Client: The target is a methyltransferase from the Terrabacteria group.

Target sequence: MQFDTESVFDQDYLYFYAHLTPERNQREAELVKQLLKLEPGSTVLDLACGHGRIANLLAQHGCNVTGLDITPLFLDLARESASELSVHVNYVQGDMRSLPWSNQFDAIFNLFTAYGYFDDAGNHRVLEETYRSLKPGGSLLLDLINRDFMLRQFQPSSVVKRDDNYLIDQTRFDILTGQTHTERTIIRDGQIRRMQYSVRHFTYTEIQSWLMQAGFQQVEGYGSNGDNLTLESRRMIVVAQK

Starting binder: MSEFQENALEYLRAAKRWAEEHGDPAIKDFAEIYMDVAEADDFNEDSYERIMQFVRNFRYMVAAQ

In silico complex, binder last:
């Protein structure tokens, strides 16, 4: 085996490789474009779009983008960013359990693991609403935590210290419901504050079954970078076709 | 600063401003400690996920008002 291991070419190669790597937002937008096969002119819904970082990039790439979020504060940020980029996105306040569209979109995507924050009936309703909102042949992308990975790495408690401040999570997993329940405590400037939240977690086969129940036909799973889904994948990206 | 950090900080600044305007010291304290987490040299994917869980919960808590 022969390699040119010590040439100036190796330094130039690393420079070009690093320089050509897109920024994270661009990489995520490109992943969405690739997996959903988006073209200029594609009609796309960014479901729970937040401050519009991906929606605005897809609009910049020529897609006809709608962004839905329940939080007007985030939509205000998204509209400001769209204006700064000189792009147009149709930002709509709404609840993903009750979408106002039918047969409207070539594609719908939900990034940042924002799915799973309702009860099971609500989570099913989201799938039904996205199915109805897609054109025939359209596709849904869901970005989920891979439950198999999360449970293998499960830590029921954690402490993060920043100076004299503490962030403490105490989490349990309910095997009968598939939910994590977290009590989050901060200790800051002599104050103790607590917040509680729950997240529904899915295996690939469970979410595949739910998607097929909602009417989707072809369901495929991918790992964190759009590669093969394995036990080592932190993210599970699920693409379903109407 | 990475795009992960920038994305997280944008949400956290918005949550902090909201908390200041509405007199919610708990949300303000959570937003500020997460801003320290986002700015730390050891910021990573686990940190980002914890912040985004807070952001998602904040999103629905605000919408319920």
């Amino acid at each position: 085996m022969q390699f040119d291991t010590e040439s100036v070419f190796d330094q130039d190669y690393l420079y070009f490789y690093a320089h050509l790597t897109p920024e994270r937002n661009q990489r995520e937008a490109e992943l969405v474009k690739q997996l959903l096969k988006l073209e200029p002119g594609s009609t796309v819904l960014d479901l729970a779009c937040g401050h519009g970082r991906i929606a605005n990039l897809l609009a910049q790439h020529g897609c006809n983008v709608t962004g839905l979020d329940i939080t007007p504060l985030f939509l205000d940020l998204a509209r400001e960013s769209a204006s700064e980029l000189s792009v147009h996105v149709n930002y709509v306040q709404g609840d993903m359990r009750s979408l106002p569209w039918s047969n409207q979109f070539d594609a719908i995507f939900n990034l940042f693991t924002a799915y799973g924050y309702f009860d099971d009936a609500g989570n099913h309703r989201v799938l039904e609403e996205t199915y109805r909102s897609l054109k025939p042949g359209g596709s849904l992308l869901l970005d989920l935590i891979n439950r198999d990975f999360m449970l293998r790495q499960f830590q029921p408690s954690s402490v993060v210290k920043r100076d004299d401040n503490y962030l403490i999570d105490q989490t349990r997993f309910d095997i009968l419901t598939g939910q994590t329940h977290t009590e989050r405590t901060i200790i800051r400037d002599g104050q103790i504050r607590r917040m509680q939240y729950s997240v529904r977690h899915f295996t690939y086969t469970e979410i595949q079954s739910w998607l097929m129940q909602a009417g989707f036909q072809q369901v495929e799973g991918y790992g964190s970078n759009g590669d093969n889904l394995t036990l080592e994948s932190r993210r599970m990206i699920v693409v379903a076709q109407k | 600063m990475s795009e992960f950090q920038e994305n997280a900080l944008e949400y956290l600044r918005a949550a902090k401003r909201w908390a200041e305007e509405h007199g919610d010291p708990a949300i303000k304290d959570f937003a500020e400690i997460y801003m320290d987490v986002a700015e730390a040299d050891d910021f990573n994917e686990d940190s980002y996920e914890r912040i985004m869980q807070f952001v998602r919960n904040f999103r629905y808590m605000v919408a319920a008002q």

Consultant: Every structure and binding outcome here is a computed prediction, not a measurement.

Client: Does D29→M, in the binder's second helix, hurt or help binding?

Consultant: It is predicted to hurt. D29 forms salt bridges with target R188 and R193, which neutral methionine cannot do. That may be why the mutant finds no reliable pose. The starting design remains the incumbent, our best so far.

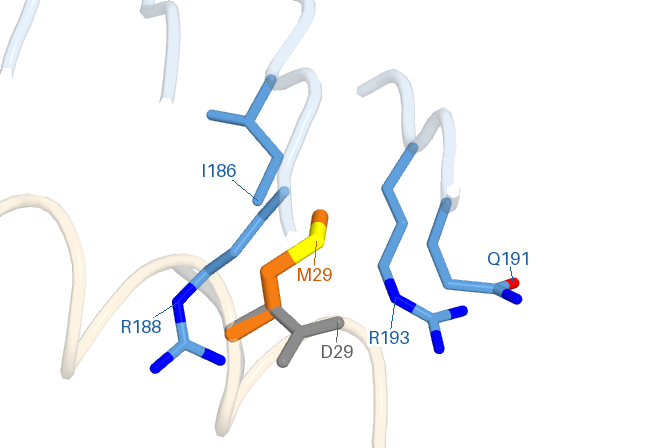
D29→M overlaid on the earlier pose near target R188 and R193, with the old side chain gray, the new one orange and target residues blue. Each close-up shows one of several predicted models, with close polar atoms joined by dashes; some don't hold up in repeat predictions, and the text doesn't count them.

Client: Does P25→R, in the same helix, give the target a stronger partner?

Consultant: No, a weaker one is predicted. P25 rests against target R193, so arginine would bring two positive charges together. Repulsion is plausible, but the mutant's placement is too uncertain to tell.

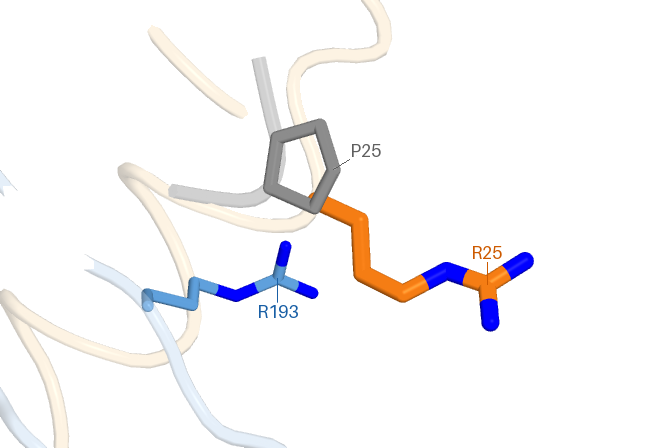
P25→R overlaid on the earlier pose beside target R193.

Client: I'm worried that F4→W, I33→K and E49→D together, one per helix, might wreck binding. Should I be?

Consultant: Yes, binding is predicted to worsen. On the target, F4 touches R24, I33 lies against N165, L167 and I186, and E49 pairs with R234. The mutations add bulk, charge a greasy contact and shorten an acid's reach. With no dependable pose, none can be singled out.

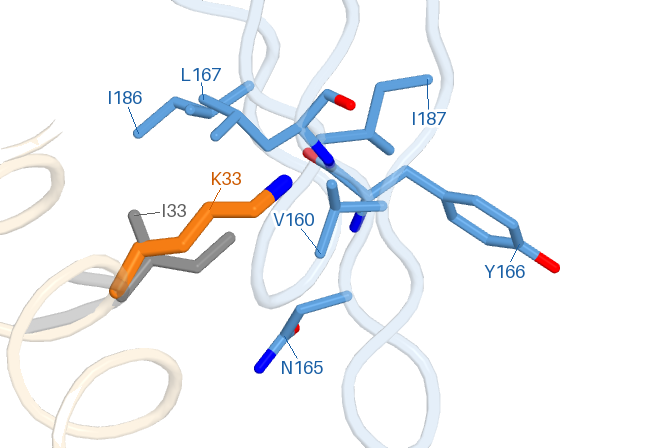
I33→K overlaid on the earlier pose near target N165, L167 and I186.

Client: Does R59→K, in the third helix, help or hurt?

Consultant: It hurts predicted binding here. R59 forms a salt bridge with target D69 and lies against I70 and F74. Lysine keeps the charge, yet the mutant has no trustworthy pose, so the contacts leave this unexplained.

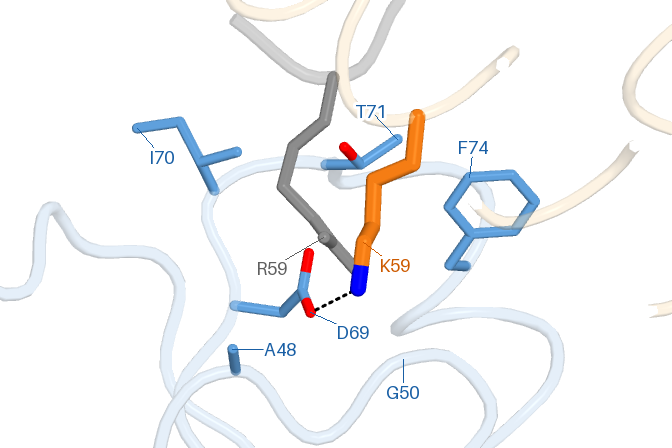
R59→K near target D69, I70, T71 and F74.

Client: Would E3→D, in the first helix, make a stronger partner?

Consultant: Yes, a far stronger one by prediction, and it becomes the incumbent. Both acids hydrogen-bond to the backbone of target R24 and N25. The shorter aspartate also nestles against target P22 and R24, while binder Y48 and E49 gain contact with target F112. It may let the whole binder sit more snugly.

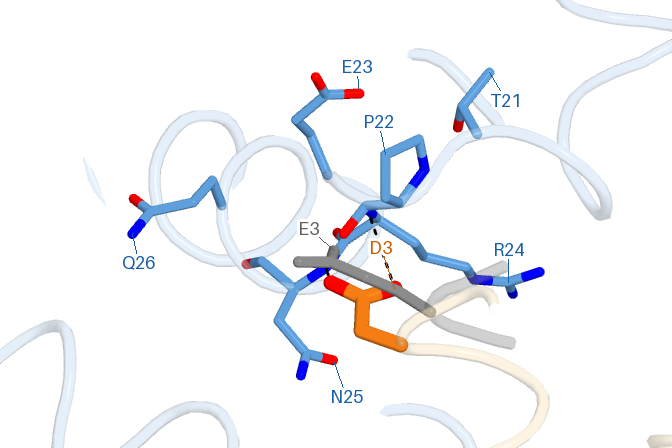
E3→D beside target P22, E23, R24 and N25.

Client: Should I worry about R56→N in the third helix?

Consultant: No, it is expected to enhance binding, and it is carried forward. Like arginine, asparagine touches target A114 and Y117, but it adds a hydrogen bond to the T113 backbone. A compact amide seems well suited to that exposed main chain.

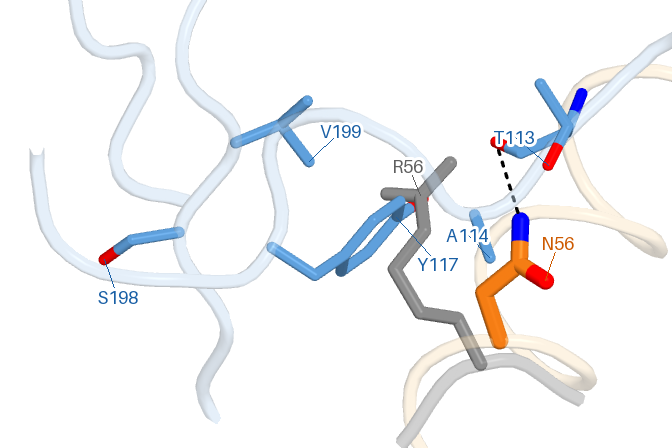
R56→N near target T113, A114 and Y117.

Client: Do F54→M, R59→E and Y60→E, all in the third helix, hurt or help?

Consultant: They are predicted to hurt badly, leaving no credible pose. On the target, F54 touches M195, R59 pairs with D69, and Y60 lies against I70, Y117 and F118. Removing two rings and facing D69 with an acid could both be costly, but their shares can't be separated.

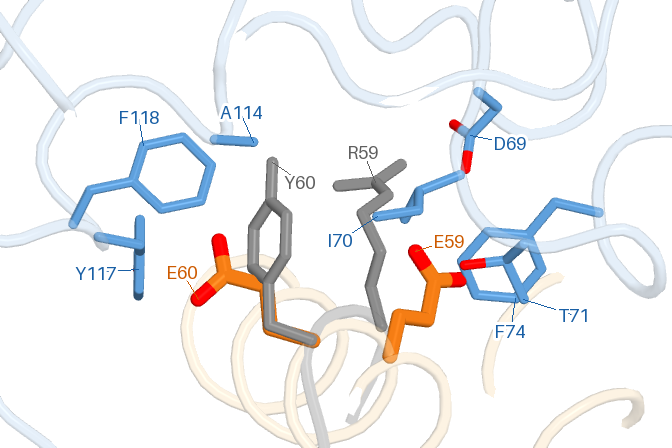
R59→E and Y60→E overlaid on the earlier pose near target D69, I70, Y117 and F118.

Client: Does A15→I, in the first helix, make a stronger partner than the incumbent?

Consultant: No, a weaker one, as modelled. A15 only grazes target L73. Isoleucine reaches target F74, but binder E10 loses its hydrogen bond to target H51, and binder E49 and M52 leave target F112. The extra bulk may nudge the binder out of position.

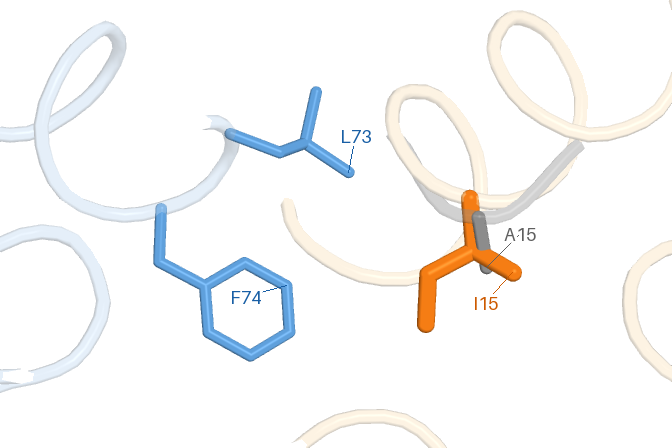
A15→I beside target L73 and F74.

Client: Could F30→T, in the second helix, wreck binding?

Consultant: No, it seems to leave predicted binding alone. F30 spreads across target R184, I186 and R193 through M195, whereas threonine touches L167 and R184. Binder D29 and I33 gain contact with target R188, perhaps compensating. The ring looks dispensable, but the incumbent stays.

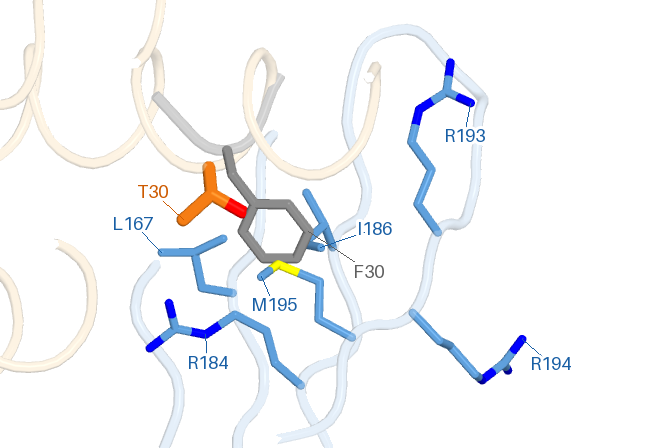
F30→T near target L167, R184, I186 and M195.

Client: Does F58→H, in the third helix, help or hurt?

Consultant: It hurts greatly in the prediction. F58 sits against target L73 and F74, and the mutant cannot be placed with confidence. That hydrophobic patch probably suits a smaller, more polar ring poorly.

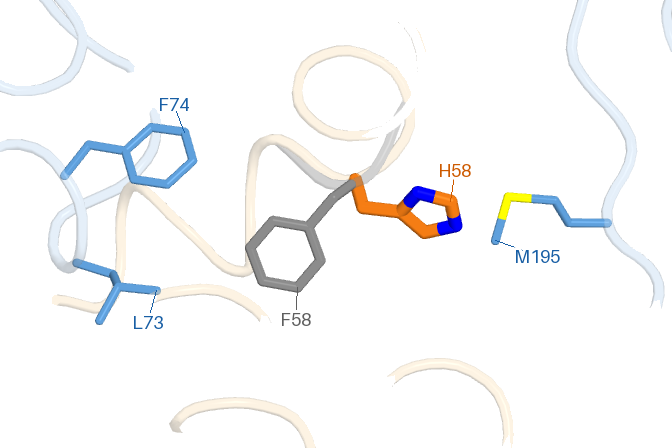
F58→H overlaid on the earlier pose near target L73, F74 and M195.

Client: Does D46→Q, early in the third helix, give a stronger partner?

Consultant: No, an equivalent one is predicted, so D46 stays. Its salt bridge with target R234 gives way to a glancing touch. Binder E49 also pairs with that arginine, which may cushion the loss.

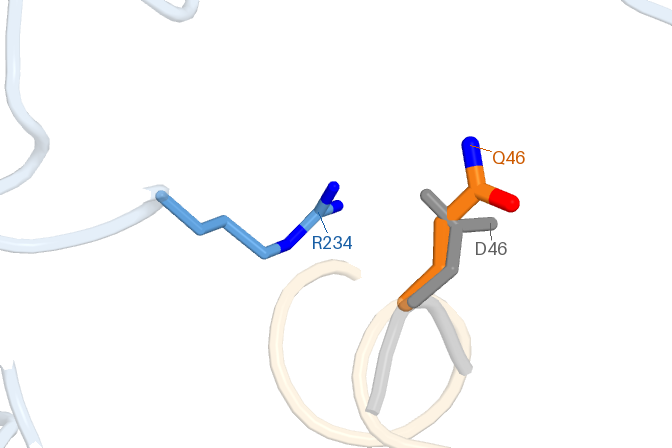
D46→Q beside target R234.

Client: Should I be worried about R59→K on the present incumbent?

Consultant: No, computed binding is about the same, though the mutation isn't kept. Lysine preserves the salt bridge with target D69 and the packing against I70 and F74. Since it hurts the starting design, the mutations at binder positions 3 and 56 may make the interface more forgiving.

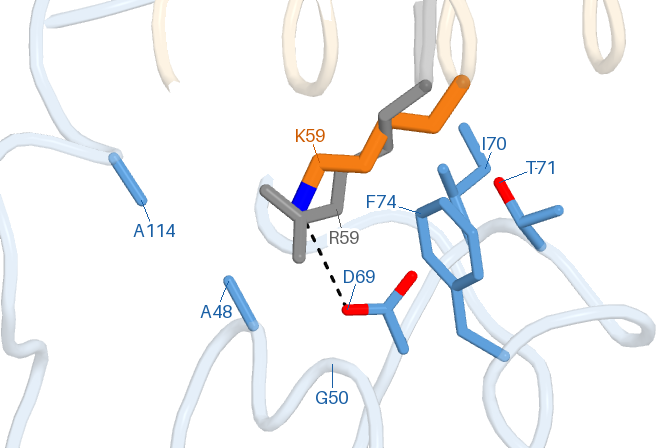
R59→K near target D69, I70 and F74.

Client: Does I33→R, in the second helix, hurt or help?

Consultant: It is predicted to hurt. Arginine still touches target I186 but gives up isoleucine's contacts with N165 and L167, and brings its charge close to target R188. Lost packing and repulsion probably both contribute.

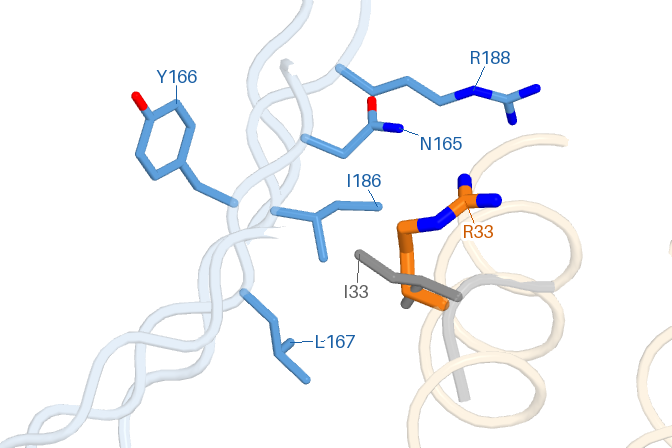
I33→R near target N165, L167, I186 and R188.

Client: Do F4→D and E10→I in the first helix, combined with F30→T, make a stronger partner?

Consultant: Yes, a stronger one is predicted, and this mutant becomes the incumbent. D4 keeps phenylalanine's contact with target R24 and adds a salt bridge. I10 still touches target H51 but loses glutamate's hydrogen bond, while binder N7 and Y11 make new ones to that residue. T30 again trades the ring's broad contact for target L167 and R184. F30→T alone is neutral, which points toward the first helix, but neither mutation there is tested separately.

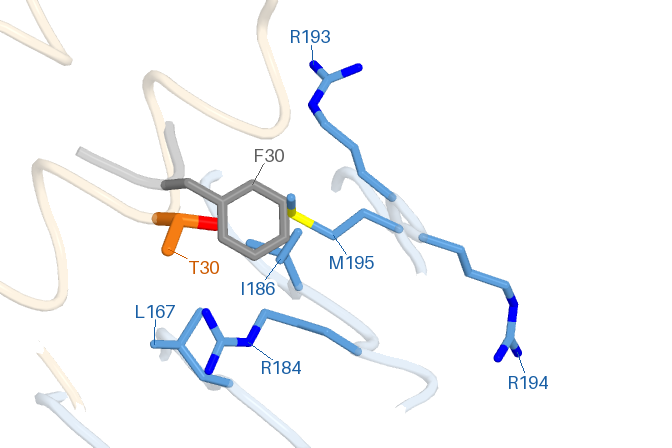
F30→T near target L167, R184, I186 and M195.

Client: Might R59→K spoil binding in this new setting?

Consultant: No, modelled binding hardly moves, and R59 stays. Lysine still pairs with target D69 and touches F74, while exchanging I70 for T71. Keeping the charge appears sufficient here.

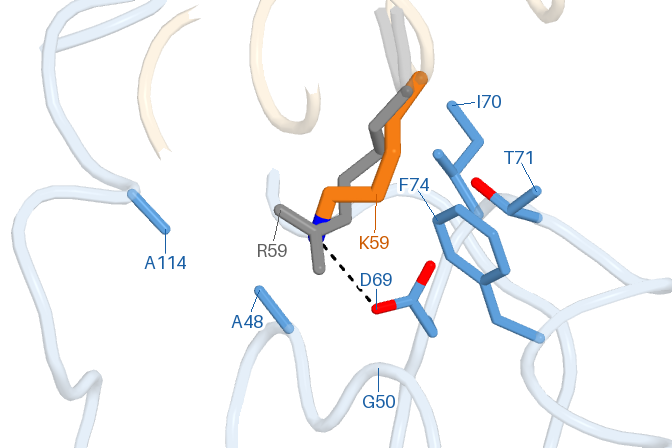
R59→K beside target D69, I70, T71 and F74.

Client: Does E32→W, in the second helix, help or hurt?

Consultant: Neither, by prediction, so it isn't adopted. The salt bridge with target R188 goes, but tryptophan lies against R162, N165 and R188, and binder D36 gains a salt bridge with target R162. The gains and losses may cancel.

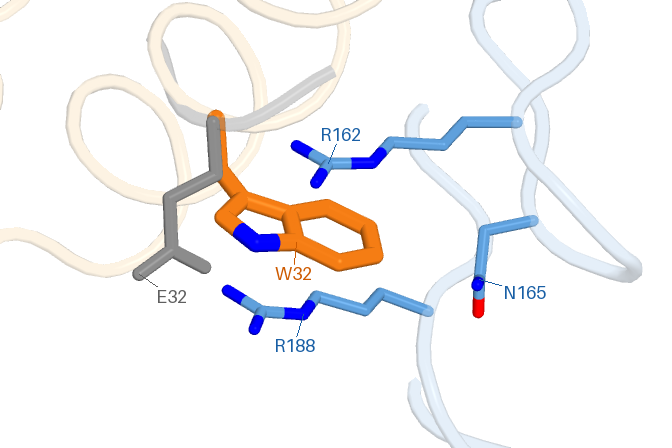
E32→W near target R162, N165 and R188.

Client: Which design is best overall?

Consultant: The one carrying E3→D, F4→D, E10→I, F30→T and R56→N. It is predicted to bind far better than the start, with a confidently modelled interface.

Final binder: MSDDQENALIYLRAAKRWAEEHGDPAIKDTAEIYMDVAEADDFNEDSYERIMQFVNNFRYMVAAQ

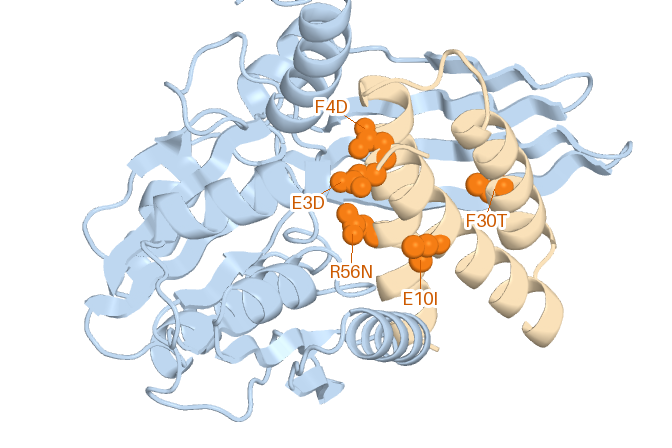
The final complex, with the target pale blue, the binder pale orange and side chains that differ from the start as orange spheres.

Client: So what does this target want from a binder?

Consultant: In the first helix, the predictions favor aspartate at position 3, against the backbone of target R24 and N25. An acid at 4 facing target R24 and isoleucine at 10 are supported only in combination. Position 15 does better small.

The second helix faces an arginine-rich surface. The predictions favor an acid at 29 for target R188 and R193, and hydrophobic isoleucine at 33 for target L167. They disfavor arginine at 25 or 33.

In the third helix, they favor asparagine at 56 for the target's T113 backbone, phenylalanine at 58 against target F74, and a positive charge at 59 for target D69, with arginine the safer choice. Binder positions 30, 32 and 46 each tolerate the substitution tried. The changes to avoid, by these predictions, are adding positive charge beside the target's arginines and crowding its L73 and F74 patch or covering it with a more polar ring.